# Mutations in a nanobody designed against toxin YafO

Target, toxin YafO from Pseudomonadota: MALIVEINPDTRAAFLDPTFKKFPGLEQQLIEEFIYCKEHNATTDTFGSDAVFTFPPYAVDAQLARIHIKLPDEQPWPPRTPDRQKKSNTYLVYAQHLWNPDRYSILAVVTPAHDLMSAANTQLISHFSACAEDFHNR

Starting nanobody: QVKLEESGGGLVQAGGSLRLSCAASGSILWYFDVGWFRQAPGKEREFVADINPSDGATYYADSVKGRFTIYRDNYKNTVYLQMNSLKPEDTAVYYCNADNGPVDLEYWGQGTQVTVSS

This is the structural model for those sequences.
């Protein structure tokens, strides 16, 4: 079954395009790498640990998740790095569709992710959760 | 609802020692890999050490092998990082991390600052 991955139309301009302009060709590379990792249940040297958000409850309900990634100006993880050690301070934020598990929406690249998306700083999490809900409804 | 709280950071002279603690709410140490990552200003986050919940196996970054020891106390629901022979390059914020392997749950503490003066 082929995966359907979009760049979220509501978050693209503010949360993705700045990164895509900085690194030409990255949009296609991210989509291809995302599909590869999901199809194979795998990590790469630039796509690391993948986890759902566990807070706040609305992020859980929205199926909000993130992958730890390395951008082109960051050093890839060494060969044979175990999956659980592939953690960074750069998140690729996405949502899986509630009713079609083959559909995904890429919402953002966030760095420094710990500071911007913490229990003490939930404004981005709230915003991305709302955009994920819009995705679920189409 | 899992919460992780780091403690034990501070200022220490090169060659000194510190012990970091990561206290967890609930029974997280029973099911989760628990480990330490660190990040210095202007540098990328890096793996330091972790401990496997089932067999107690430990893993260390090459930069800390032989100097740092990770261990757990299931009675206190706490993971410790003993840091010996500290160097200025060990200066960073240290973060406790827990995840349940290839499954999709992950938790982070707020971090504790370690500063090693030369």

The site on YafO includes helical Arg84, Gln85 and His114, strand residues Val52, Arg66 and His68, and loop residues Thr54, Lys70, Lys87 and Asn89. The nanobody meets this largely basic surface with both its CDR loops and its framework. All structures and effects on binding described here come from computation, not experiment. Nanobody residues are numbered sequentially, and mutations always refer to the nanobody.

## Step 1: D33T and D50R

Asp33 in CDR1 and Asp50 in CDR2 both form salt bridges with the target's Arg84. The double mutant is predicted to bind much more weakly than the starting design and cannot be placed reliably on YafO. Removing two negative charges and adding a positive one probably disfavors the approach of Arg84.

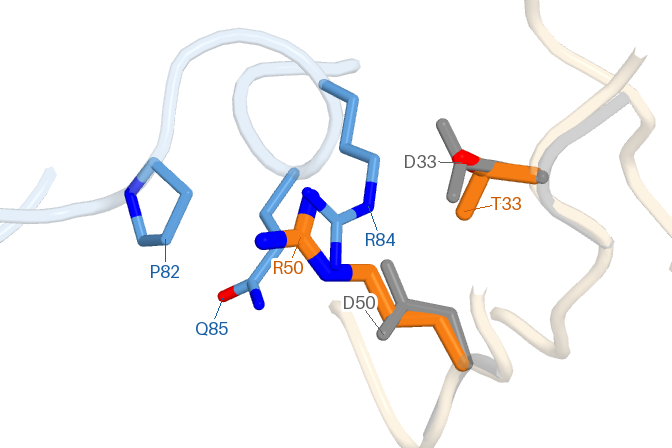
D33T and D50R overlaid on the earlier pose near target Pro82, Arg84 and Gln85, with old side chains gray, new ones orange and target residues blue. The close-ups each come from a single predicted structure, whose polar contacts are dashed; the text follows the consensus of the predictions, so the two can differ.

## Step 2: Y59T, D99Y and D104E

Tyr59 in CDR2 grazes the target's Gln85. In CDR3, Asp99 forms a salt bridge with target Lys87, and Asp104 makes a backbone-to-backbone hydrogen bond with target Val52. Together the mutations give a large predicted loss, with no dependable pose. The missing salt bridge is one possible cause.

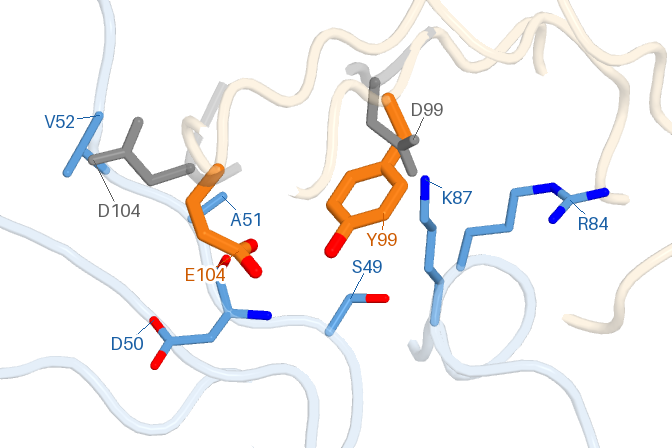
D99Y and D104E overlaid on the earlier pose near target Val52, Arg84 and Lys87.

## Step 3: D99L and D104H

These mutations again replace the aspartates facing target Lys87 and Val52. The variant is expected to be a far weaker binder, and its placement is uncertain. Leucine cannot pair with the charge of Lys87, although the histidine may also contribute.

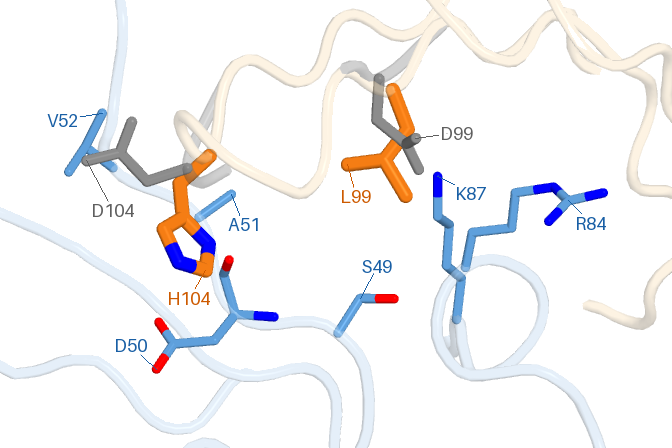
D99L and D104H overlaid on the earlier pose near target Val52, Arg84 and Lys87.

## Step 4: P102E

Pro102 in CDR3 has no persistent contact with YafO. Glutamate here is expected to hurt greatly, leaving the binding mode unresolved. Contacts do not explain this result, but proline may help shape the loop in this sequence.

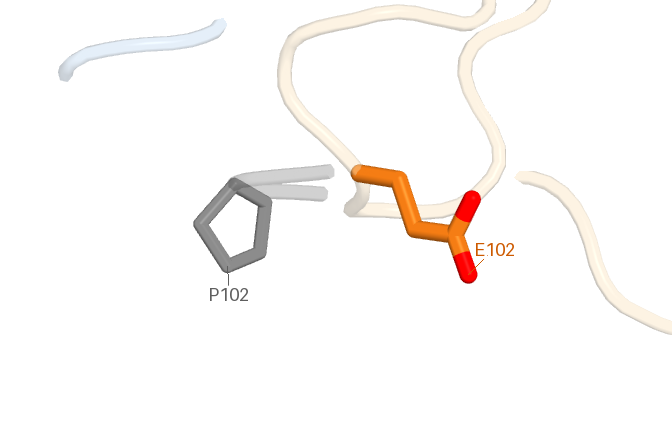
P102E overlaid on the earlier pose, with no target residue close enough to draw.

## Step 5: Y59P

Tyr59 makes only marginal contact with target Gln85. With proline in its place, the nanobody is predicted to bind far more weakly and has no reliable orientation. Proline restricts the backbone and lacks an amide hydrogen, so it may distort the strand flanking the CDR2 loop.

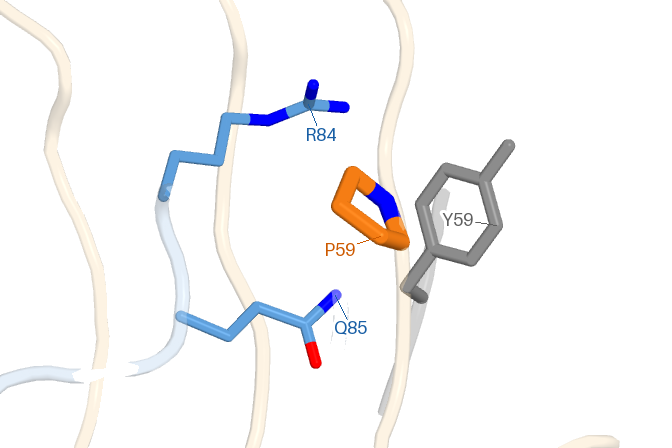
Y59P near target Arg84 and Gln85.

## Step 6: D33E and E106D

Asp33 pairs with target Arg84, while Glu106 in CDR3 forms salt bridges with target Arg66 and Lys87 and a hydrogen bond with His68. The predicted loss is large, and no trustworthy pose emerges. Both charges are preserved, which suggests that side-chain length matters at one or both positions.

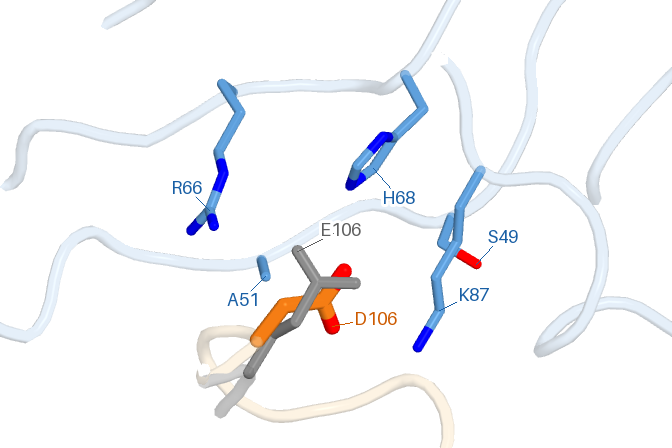
E106D overlaid on the earlier pose near target Arg66, His68 and Lys87.

## Step 7: N52Y, P102E and D104G

Asn52 in CDR2 and Pro102 make no lasting target contact, and Asp104 bonds through its backbone to target Val52. This combination is expected to bind much more weakly, with an uncertain placement. P102E could account for that, since it produces a similar predicted loss alone.

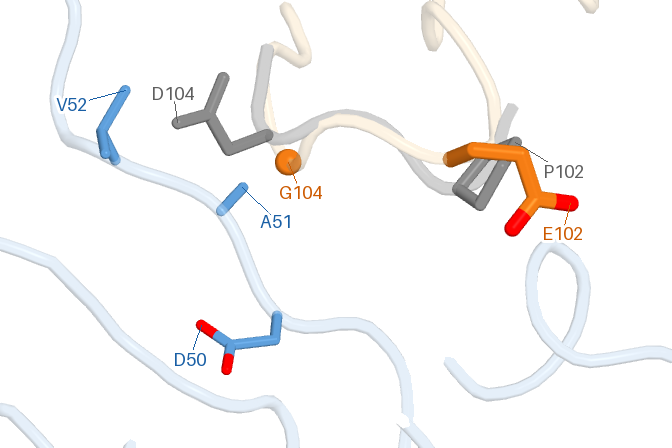
P102E and D104G overlaid on the earlier pose near target Asp50, Ala51 and Val52.

## Step 8: Y59F and Y107H

Tyr59 brushes target Gln85, and Tyr107 in CDR3 rests against target Thr54. The pair is expected to hurt severely, and the complex is poorly defined. Either the lost hydroxyl at 59 or the smaller, more polar ring at 107 could be responsible.

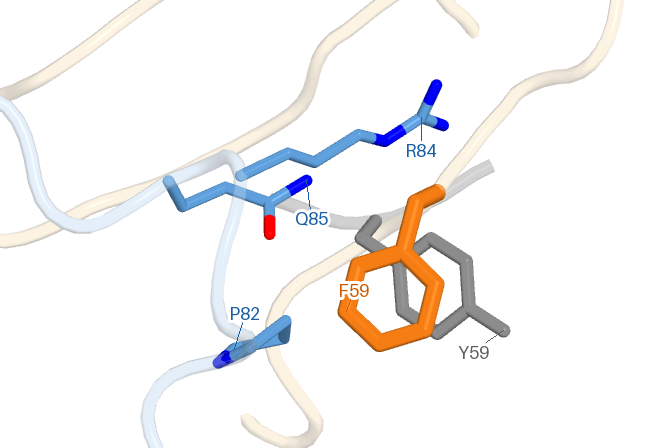
Y59F near target Pro82, Arg84 and Gln85.

## Step 9: D99I and L105R

Asp99 pairs with target Lys87, and Leu105 in CDR3 lightly contacts target Val52 and Thr54. Another large predicted loss follows, without a credible pose, so the starting sequence remains the best design so far. Trading an acid for a hydrophobic residue while adding arginine probably suits this basic site poorly.

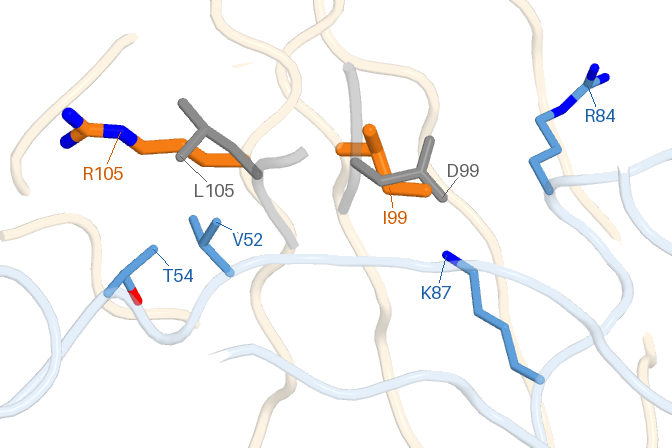
D99I and L105R overlaid on the earlier pose near target Val52, Thr54, Arg84 and Lys87.

## Step 10: N52Y, G101Q and D104G

Neither Asn52 nor Gly101 in CDR3 contacts YafO consistently, while Asp104 makes the backbone bond to target Val52. The triple mutant is predicted to bind more tightly and becomes the best design so far.

Tyr52 and Gln101 both lie against target Arg84, and Gly104 keeps the backbone bond, which needs no side chain. Fuller enclosure of the arginine plausibly helps, though no mutation is isolated. The variant differs from step 7 only in having Gln101 and retaining Pro102.

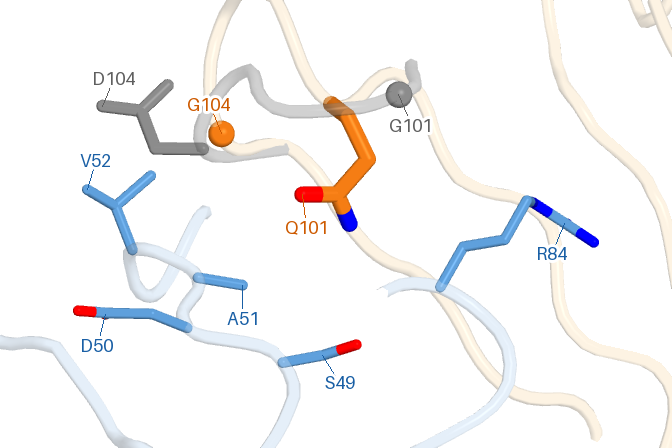
G101Q and D104G near target Ala51, Val52 and Arg84.

## Step 11: W30S

Trp30 in CDR1 has no regular partner on YafO. Serine leaves predicted binding essentially unchanged from step 10 and is not kept. Ser30 also stays clear of the target, and a new hydrogen bond from nanobody Asp50 to target Gln85 brings no evident benefit.

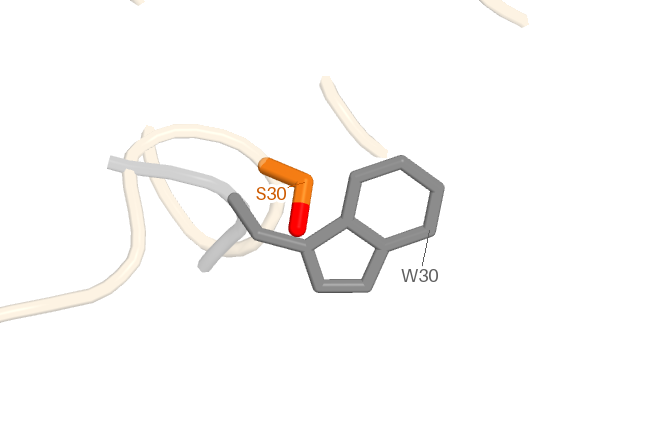
W30S, with no target residue close enough to draw.

## Step 12: P53S

Pro53 in CDR2 makes no sustained target contact. Replacing it with serine gives a predicted gain over step 10 and is carried forward. Ser53 adds no contact, so the effect may be indirect, perhaps through a freer backbone beside Tyr52.

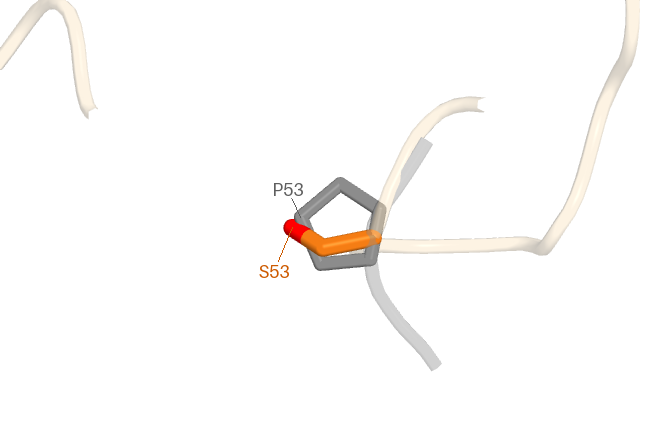
P53S, with no target residue close enough to draw.

## Step 13: W30S and P102E

Trp30 and Pro102 both lack stable contacts with YafO. The variant is expected to be a stronger binder than that of step 12, and both mutations are kept.

Neither new residue engages the target, and the bond from nanobody Asp50 to target Gln85 reappears. That bond also forms in step 11, so contacts do not readily explain the gain. The contrast with steps 4 and 7 suggests that the effect of P102E depends on the surrounding sequence.

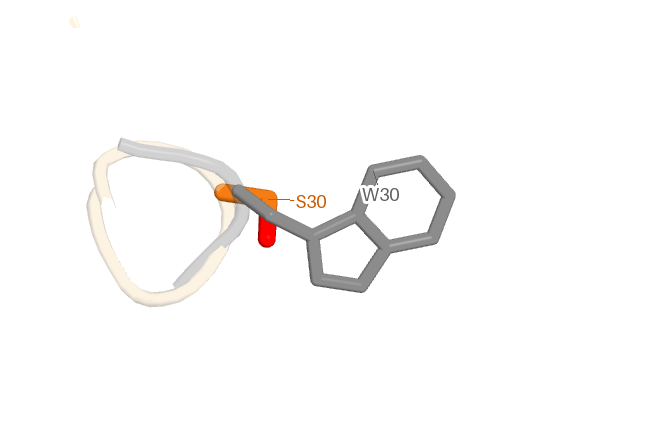
W30S, with no target residue near enough to be shown.

## Step 14: Q101T and G104V

Gln101 lies against target Arg84, and Gly104 bonds to the backbone of target Val52. The variant is predicted to bind more weakly than that of step 13 and is set aside. Val104 keeps the backbone bond and adds contact with target Ala51, but Thr101 loses Arg84. Threonine may be too short, or valine may strain the loop.

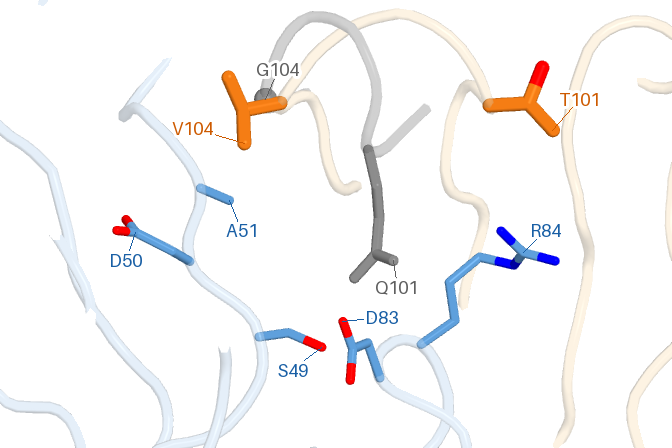
Q101T and G104V near target Ala51, Asp83 and Arg84.

## Step 15: D50F and Y52F

Nanobody Asp50 forms a salt bridge with target Arg84 and a hydrogen bond with Gln85, while Tyr52 flanks Arg84. Two phenylalanines bring a large predicted loss and an unreliable pose, so neither is kept. Phenylalanine cannot reproduce the polar bonds of Asp50, a likely cause, though the lost tyrosine hydroxyl may also count.

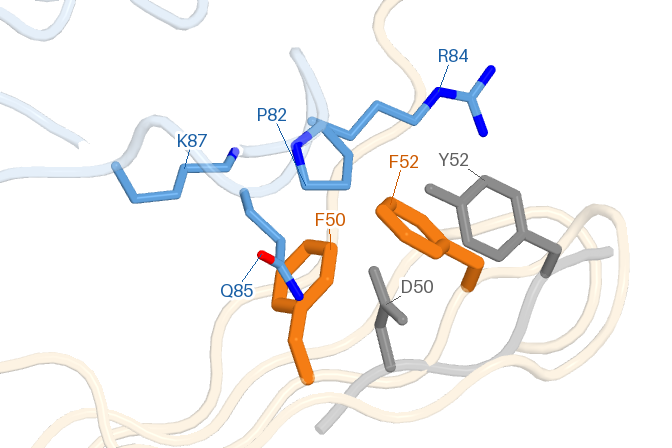
D50F and Y52F near target Arg84, Gln85 and Lys87.

## The final design

The best design overall comes from step 13 and carries W30S, N52Y, P53S, G101Q, P102E and D104G. Its interface is modelled with confidence, and it is predicted to bind far more tightly than the starting nanobody.

Final sequence: QVKLEESGGGLVQAGGSLRLSCAASGSILSYFDVGWFRQAPGKEREFVADIYSSDGATYYADSVKGRFTIYRDNYKNTVYLQMNSLKPEDTAVYYCNADNQEVGLEYWGQGTQVTVSS

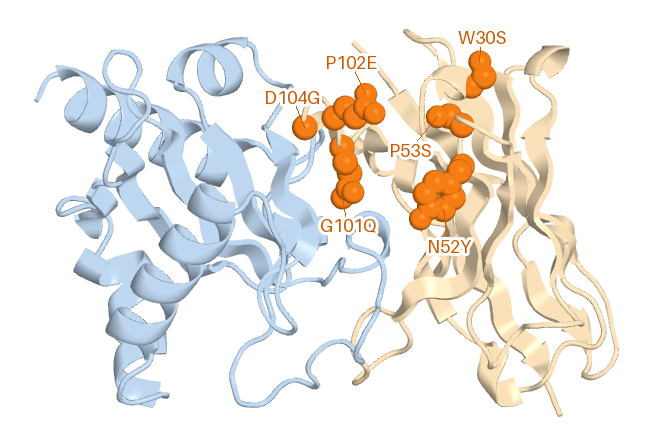
The final complex, with the target pale blue, the nanobody pale orange and the mutated side chains as orange spheres.

## What YafO wants from a binder

The predictions favor acidic side chains facing the target's basic residues: nanobody Asp50 at Arg84, Asp99 at Arg84 and Lys87, and Glu106 at Arg66 and Lys87. Nanobody Asp33, Tyr52 and Gln101 surround Arg84 further, and Asn97 hydrogen-bonds to both Arg84 and Lys87. At position 104, glycine suffices for the backbone bond to target Val52.

The framework, untested by these mutations, supplies much of the remaining modelled interface. Aromatic Phe37, Phe47, Tyr95 and Trp108 cover target His68, Gln85, Lys87 and His114, while polar Gln39, Glu44 and Arg45 bond to target Asn89, Lys70 and His114, respectively.

The predictions disfavor variants that replace Asp50 or Asp99 with hydrophobic or basic residues, resize Asp33 and Glu106 together, or alter Tyr59, although most of this evidence comes from combined mutations. Positions without direct contacts, such as 53 and 102, can still shift predicted binding and are best judged in the sequence that will carry them.